# Editing a minibinder against a Streptomyces secreted protein

How does a small helical protein grip a surface that is part greasy and part charged? The site on this target, a secreted protein/lipoprotein from Streptomyces, mixes hydrophobic side chains with glutamates and other polar groups. Covering the former is generally favorable, while burying the latter costs them their contacts with water.

Target sequence: MSQKVLVRKTYEAMWAEQMKAYRKANPAGTQLKQYAVLNALSLFEADLAHMRKHGTVIRGTLGHESTVTALNMVAKPPSATVSDCADLSKWTTIKVKTGAVIPLPKGQPLRYRATATAERWEGRWVITTYKTHGEQAC

Starting minibinder, 63 residues: DKRERLIRKLRVIKKKLKKYKNISEKKKKETFKLLNEANEIFEELTDEDRELVREVWKLYAKQ

Modelled complex:
């Protein structure tokens, strides 16, 4: 299996775990730490904490059209870049206490560019950074 | 300075994580807080200090 395929599968696995966390606004009981580290984990945990403070959870899915845009196996550690067109069309935020739907922020495109970096640690890939480019519709 | 204090704390935590297979929940929360602080300045760190941060993250993830 190629390194680009492994990186993409790692990115997808990270999102599978983060979606589990979004359903309960809490990473407890997920494998998120197996796939996300550094900036990526800090950002996701901060997002989940914000949701807990405001009593919200996510239902549905986040769509992904991801590609590995760079791979550097001679870097130390080996590194990669992922570009993703995230899709909110099936994403719903709800208030836990009432079940009320919270609309997307004003001006939020349904499809937006996100980027991530990955590094290969001890024989496996992990996602090190994640950034949304909410101004860039795709 | 503040960066030097953070790096010293991370070196201490690295030793503890290598020595103990299980650390307290209080210590885990303290470690995560320090790792988040390191993340905020990660790009400003030397290559050596970035590797220290990566090592602590790896050890922390095994907890």
């Amino acid at each position: 299996m190629s390194q680009k395929v492994l990186v993409r599968k790692t990115y997808e696995a990270m999102w599978a775990e983060q979606m589990k966390a979004y359903r309960k606004a809490n990473p407890a009981g997920t494998q998120l730490k197996q796939y996300a580290v550094l900036n990526a984990l800090s950002l996701f945990e901060a997002d989940l904490a914000h949701m807990r403070k405001h009593g919200t959870v996510i239902r549905g899915t986040l769509g992904h059209e991801s590609t590995v845009t760079a791979l550097n196996m001679v870097a130390k550690p080996p590194s990669a870049t992922v570009s993703d067109c995230a899709d909110l069309s099936k994403w719903t935020t709800i208030k836990v206490k009432t079940g009320a739907v919270i609309p997307l922020p004003k001006g939020q495109p349904l499809r937006y560019r996100a980027t991530a970096t990955a590094e290969r640690w001890e024989g496996r890939w992990v996602i090190t950074t994640y950034k949304t480019h909410g101004e860039q519709a795709c | 300075d503040k960066r030097e204090r953070l790096i010293r704390k991370l070196r201490v935590i690295k030793k503890k994580l290598k020595k103990y297979k299980n650390i307290s929940e209080k210590k885990k929360k303290e470690t995560f807080k320090l790792l988040n602080e390191a993340n905020e300045i990660f790009e400003e760190l030397t290559d050596e200090d970035r590797e220290l941060v990566r090592e602590v993250w790896k050890l922390y993830a095994k907890q």

Every structure and outcome here is a prediction, with no experimental measurement behind it. Each design is made from the running best, initially the starting binder, and its edits carry forward only if it becomes the new running best.

## Design 1: W57V

Valine replaces Trp57 in helix 3 of the starting binder, which has no reliable placement on the target. This variant is predicted to underperform the running best in binding. It cannot be placed reliably either, so contacts offer no explanation.

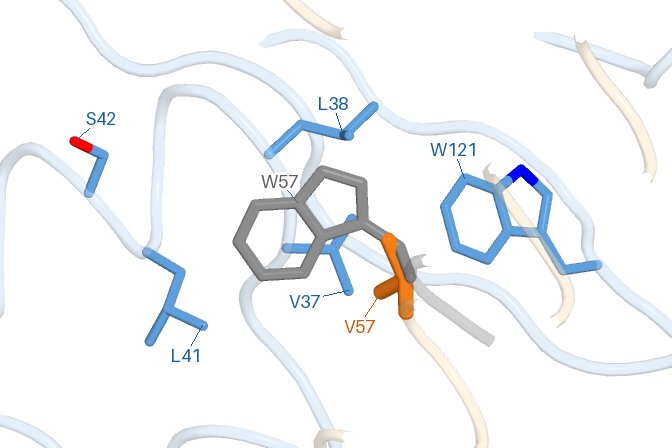
W57V near target Val37, Leu38, Leu41 and Trp121, with the old side chain gray, the new one orange and target residues blue. Here and below, any dashes link polar atoms that lie close in one sampled model; a bond that most other predictions lack is treated as absent in the text.

## Design 2: F32K

Binder Phe32, in helix 2 and without assignable contacts, becomes lysine. Of the two designs, the better predicted binder is the variant, by far. It adopts a well-defined pose in which Lys32 forms a salt bridge with target Glu45. Pairing opposite charges plausibly helps fix the helix in one orientation. F32K carries forward.

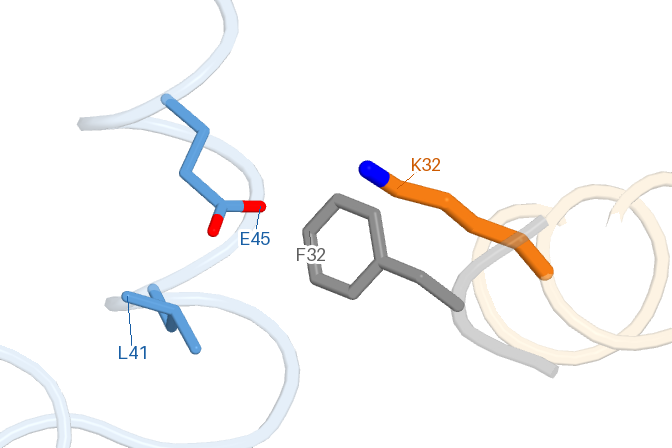
F32K beside target Leu41 and Glu45.

## Design 3: R54E

Binder Arg54, in helix 3, lies against target Pro77 and Trp121 and pairs with target Glu119. Changing it to glutamate leaves a far weaker predicted binder. The defined pose disappears, probably because a negative charge now faces the carboxylate that arginine attracted.

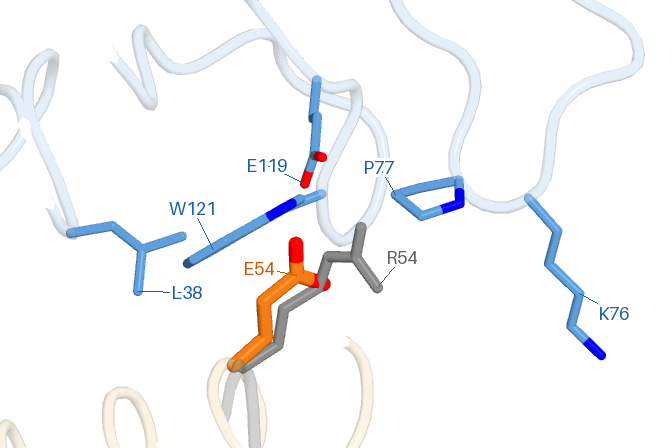
R54E laid onto the earlier pose, near target Pro77, Glu119 and Trp121.

## Design 4: F42Y

Tyrosine adds a hydroxyl to binder Phe42, a helix 2 residue resting on target Leu38. Following this edit, predicted binding is greatly reduced. The ring keeps its contact and even gains a hydrogen bond to target Glu119, so the contacts alone do not explain the loss. Perhaps stripping water from the hydroxyl costs more than the bond repays.

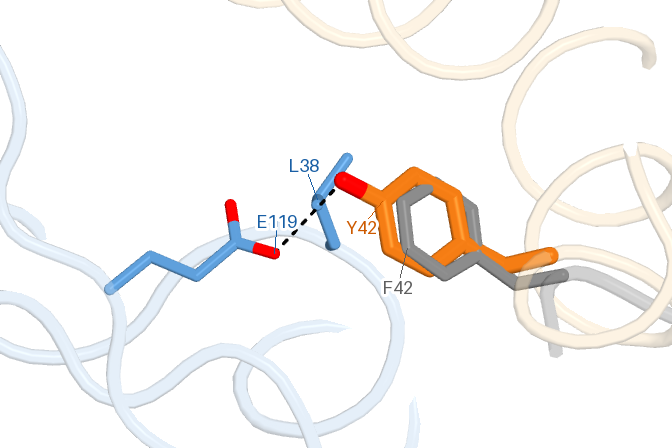
F42Y with target Leu38 and Glu119.

## Design 5: N36M/F42L

In binder helix 2, methionine replaces Asn36, which hydrogen-bonds to target Ser42, and leucine replaces Phe42, which contacts target Leu38. The variant falls far short of the running best in predicted binding. No dependable pose remains. Losing the hydrogen bond, the aromatic ring or both could be responsible.

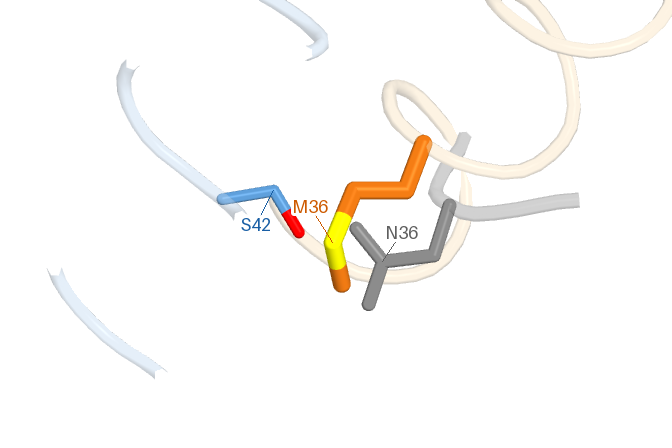
The N36M edit beside target Ser42.

## Design 6: K58I/A61Q

In binder helix 3, Lys58, lying against target Trp121, becomes isoleucine, and Ala61, with no lasting contact, becomes glutamine. Neither this variant nor the running best is the clearly better predicted binder.

Binder Ile58 touches target Trp121 and Glu122, binder Gln61 makes backbone-mediated hydrogen bonds with target Lys33 and Gln34, and binder Lys62 pairs with target Glu122. Extra contacts need not bring a net gain, and both edits are set aside.

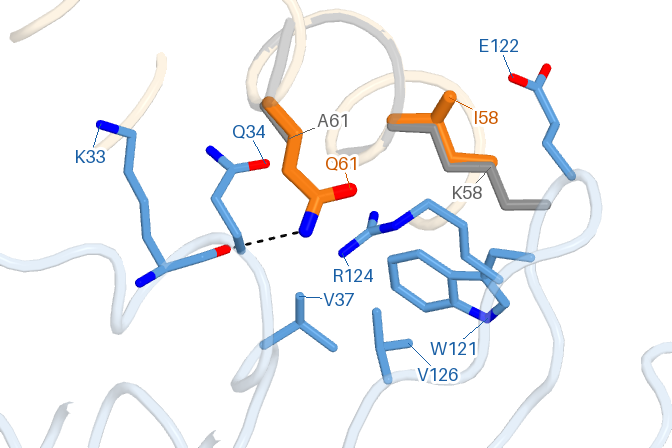
K58I/A61Q near target Lys33, Gln34, Trp121 and Glu122, with the old binder laid onto the new pose.

## Design 7: N39T

Binder Asn39, in helix 2, sits against target Leu38 and Asn39, hydrogen-bonding to that leucine's backbone and to target Ser42. Threonine here makes a stronger predicted binder. It keeps the packing but loses both hydrogen bonds. Its compact, methyl-bearing side chain may suit the leucine better, and the old bonds may have offered little advantage over bonds to water. N39T joins F32K in the running best.

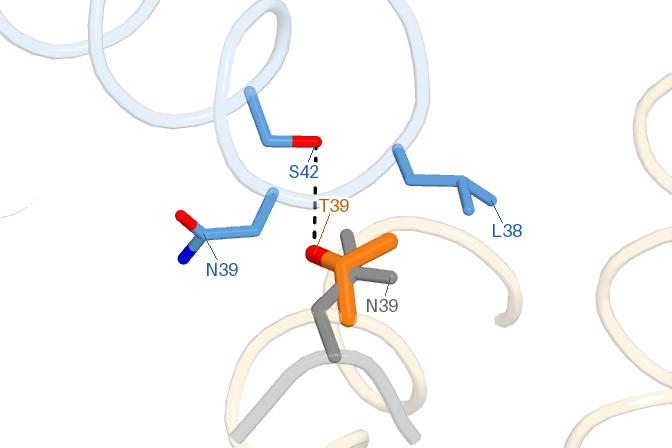
N39T with target Leu38, Asn39 and Ser42.

## Design 8: E43Q/R54A

Binder Glu43, in helix 2, only grazes target Thr129 and becomes glutamine. Binder Arg54, engaged with target Pro77, Glu119 and Trp121, becomes alanine. Following these edits, predicted binding drops sharply, and the placement becomes uncertain. Alanine has neither arginine's reach nor its charge, a plausible cause, although E43Q may contribute.

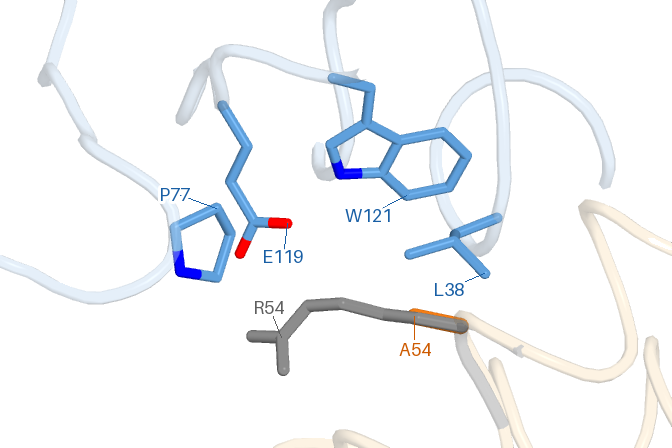
R54A laid onto the earlier pose, facing target Pro77, Glu119 and Trp121.

## Design 9: R54E

With Thr39 now in the binder, glutamate again replaces Arg54, the partner of target Pro77, Glu119 and Trp121. This variant is predicted to bind far less well than the running best. It again lacks a settled pose, consistent with repulsion from the target's glutamate.

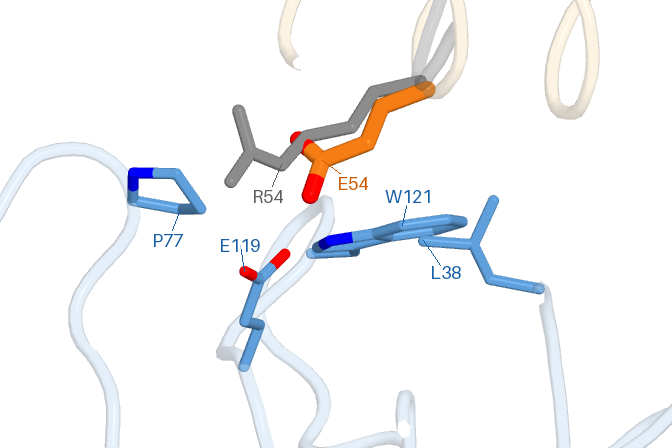
R54E overlaid on the earlier pose, with target Leu38, Pro77, Glu119 and Trp121.

## Design 10: K32F

Binder Lys32, salt-bridged to target Glu45, reverts to phenylalanine. Of the two designs, the running best is much the better predicted binder. The ring leans on target Leu41 and Glu45, and binder Lys58 gains contact with target Glu122, but this packing apparently cannot replace the charge pair.

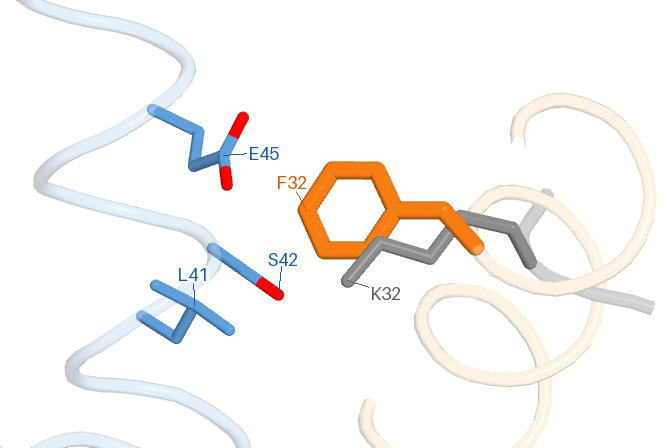
K32F beside target Leu41, Ser42 and Glu45.

## Design 11: F42L

Binder Phe42, resting on target Leu38, becomes leucine, this time as a single edit. That leaves a weaker predicted binder. The contact survives, so hydrophobic character alone seems insufficient. Together with the tyrosine result, this suggests a preference for a broad, wholly nonpolar ring.

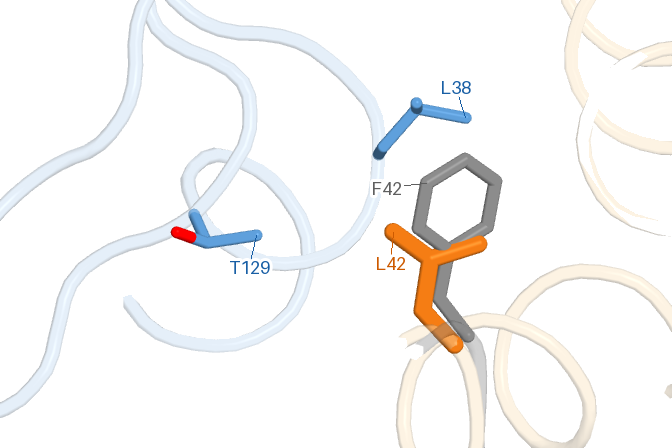
F42L with target Leu38 and Thr129.

## Design 12: R54E/K58T

Glutamate replaces binder Arg54, which meets target Pro77, Glu119 and Trp121, while threonine replaces binder Lys58, which shares that tryptophan. Following these edits, computed binding is much reduced, and no reliable pose emerges. R54E alone already causes a large loss, so little can be learned about K58T.

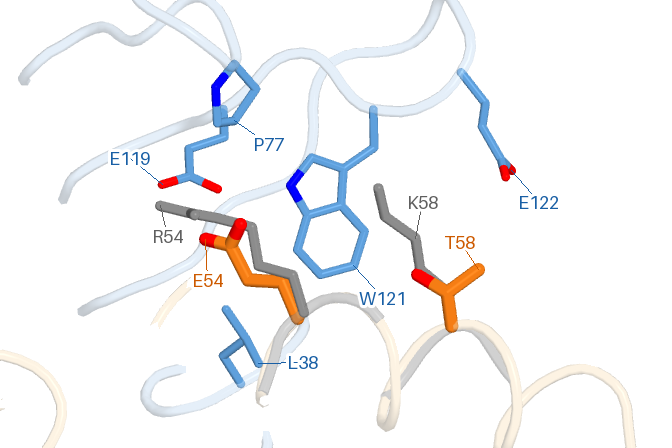
R54E/K58T laid onto the earlier pose, near target Pro77, Glu119, Trp121 and Glu122.

## Design 13: R54L

Binder Arg54, with its salt bridge to target Glu119 and packing against target Pro77 and Trp121, becomes leucine. The variant greatly underperforms the running best in predicted binding and cannot be placed with confidence. Leucine is neutral, so repulsion cannot explain every loss here. Arginine's positive charge and length probably contribute in their own right.

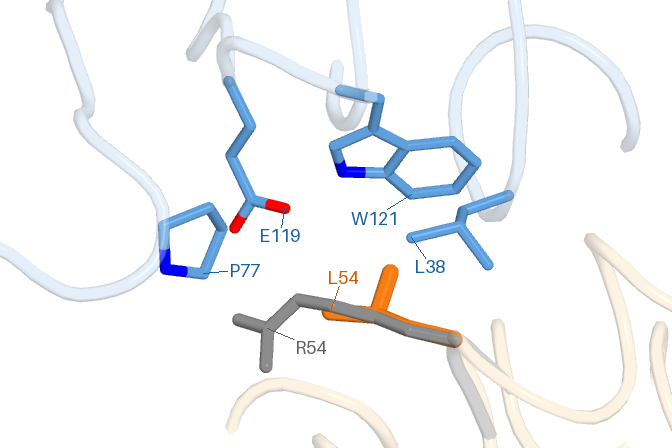
R54L overlaid on the earlier pose, beside target Pro77, Glu119 and Trp121.

## Design 14: E43K

Lysine reverses the charge of binder Glu43, which just brushes target Thr129. Between variant and running best, the predictions strongly favor the running best. The lysine finds no persistent partner, and the contacts do not explain so large a loss. Longer-range electrostatics is one possibility.

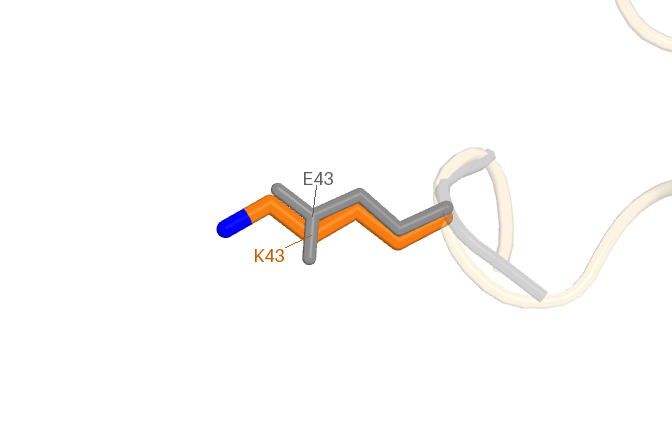
E43K with the old binder laid onto the new pose and no target residue near enough to draw.

## Design 15: W57V/A61Q

Binder Trp57, now spanning target Val37, Leu38, Leu41 and Trp121, becomes valine, while binder Ala61, without a steady partner, becomes glutamine. Together the edits make a stronger predicted binder, and both carry forward.

The valine touches only target Val37 and Trp121, and the glutamine hydrogen-bonds to the backbone of target Lys33. Target Glu122 gains packing from binder Lys58 and a salt bridge from binder Lys62. A smaller side chain may let helix 3 settle differently, but neither edit is tested alone on this background, and W57V was unfavorable in the starting binder.

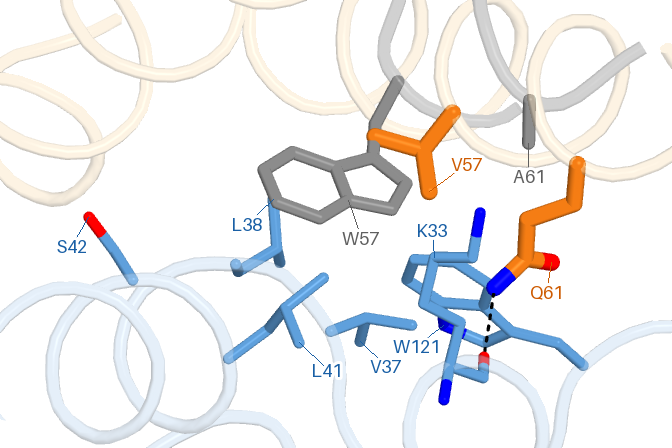
W57V/A61Q among target Lys33, Val37, Leu38, Leu41 and Trp121.

## Design 16: K58Y/Q61M

Binder Lys58, against target Trp121 and Glu122, becomes tyrosine, and binder Gln61, bonded to the backbone of target Lys33, becomes methionine. Following these edits, predicted binding is essentially unaltered.

The tyrosine touches target Glu122, while the methionine packs against target Gln34 and Val37 and makes a backbone hydrogen bond to the former. Binder Thr39 loses contact with target Asn39, and binder Lys62 loses its salt bridge. Gains and losses may cancel, and the running best stands.

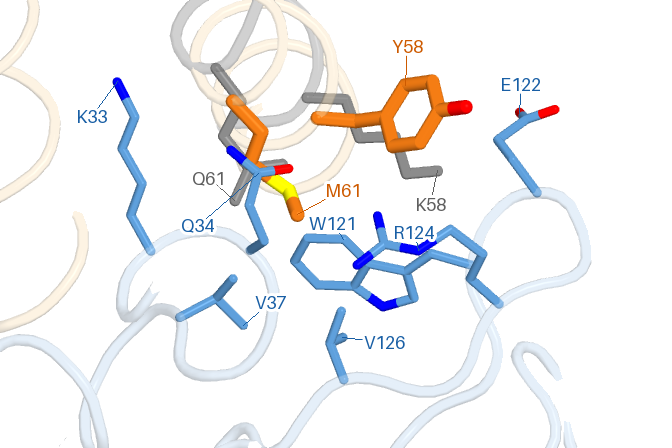
K58Y/Q61M near target Lys33, Gln34, Val37, Trp121 and Glu122.

## Design 17: K32M/K58R

Methionine replaces binder Lys32, the partner of target Glu45, and arginine replaces binder Lys58, on target Trp121 and Glu122. This variant trails the running best in predicted binding.

The methionine makes no stable contact. The arginine keeps the packing and pairs with target Glu122, while binder Lys62 loses that pairing. The missing charge at binder position 32 is the likelier cause, given K32F, though the edits are not separated.

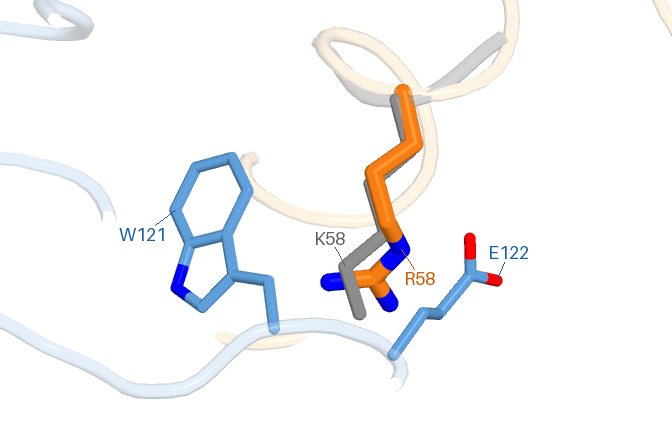
The K58R edit beside target Trp121 and Glu122.

## Design 18: L59E

Binder Leu59, in helix 3 with no regular target contact, becomes glutamate. Neither design emerges as the better predicted binder, so the edit is not kept. The glutamate also finds no partner. Binder Lys62 loses its bridge to target Glu122, which suggests that this pair contributes little.

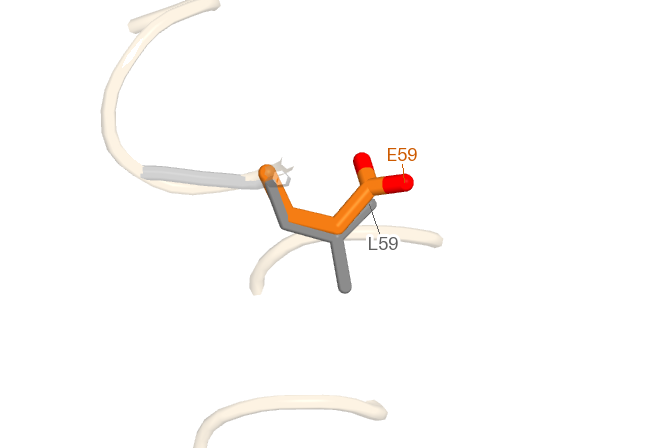
L59E, with no target residue close enough to draw.

## Design 19: T46S

Binder Thr46, a loop residue without sustained target contact, becomes serine. The edit leaves a binder predicted to be about equally good, and it is not kept. Serine does not engage the target either, so the lost methyl group probably matters little.

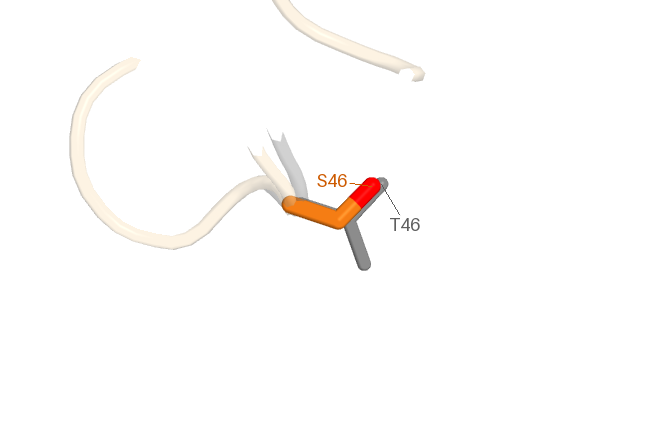
T46S, with no target residue within drawing range.

## What the target asks of a binder

The overall best is design 15, which carries F32K/N39T/W57V/A61Q. It has a confidently modelled interface and is predicted to bind far better than the start.

Final sequence: DKRERLIRKLRVIKKKLKKYKNISEKKKKETKKLLNEATEIFEELTDEDRELVREVVKLYQKQ

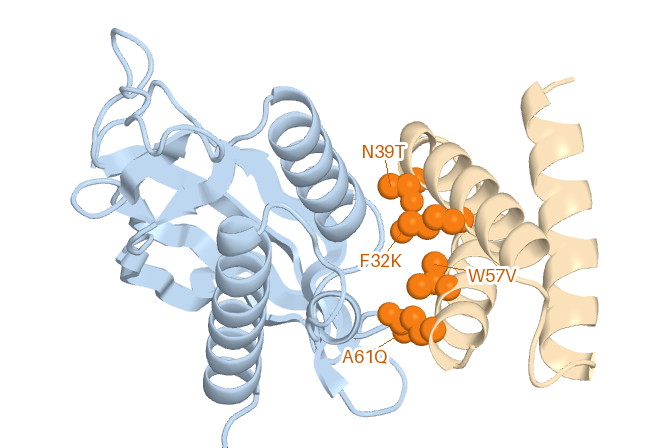
The final complex, with the target pale blue, the binder pale orange and side chains that differ from the start as orange spheres.

The predictions favor two positive anchors on the binder: Lys32 facing target Glu45, and Arg54 pairing with target Glu119 while lying on target Pro77 and Trp121. Over target Leu38, they favor a compact threonine at binder position 39 and phenylalanine at 42. In helix 3, they favor Val57 and Gln61 together, the first against target Val37 and Trp121, the second bonded to the backbone of target Lys33.

Binder Lys58 and Lys62 complete the interface near target Glu122, but their contacts appear more negotiable, and binder positions 46 and 59 tolerate the edits tried. The predictions argue against removing either anchor's charge, replacing Phe42 with tyrosine or leucine, or reversing the charge of binder Glu43, slight as its contact is.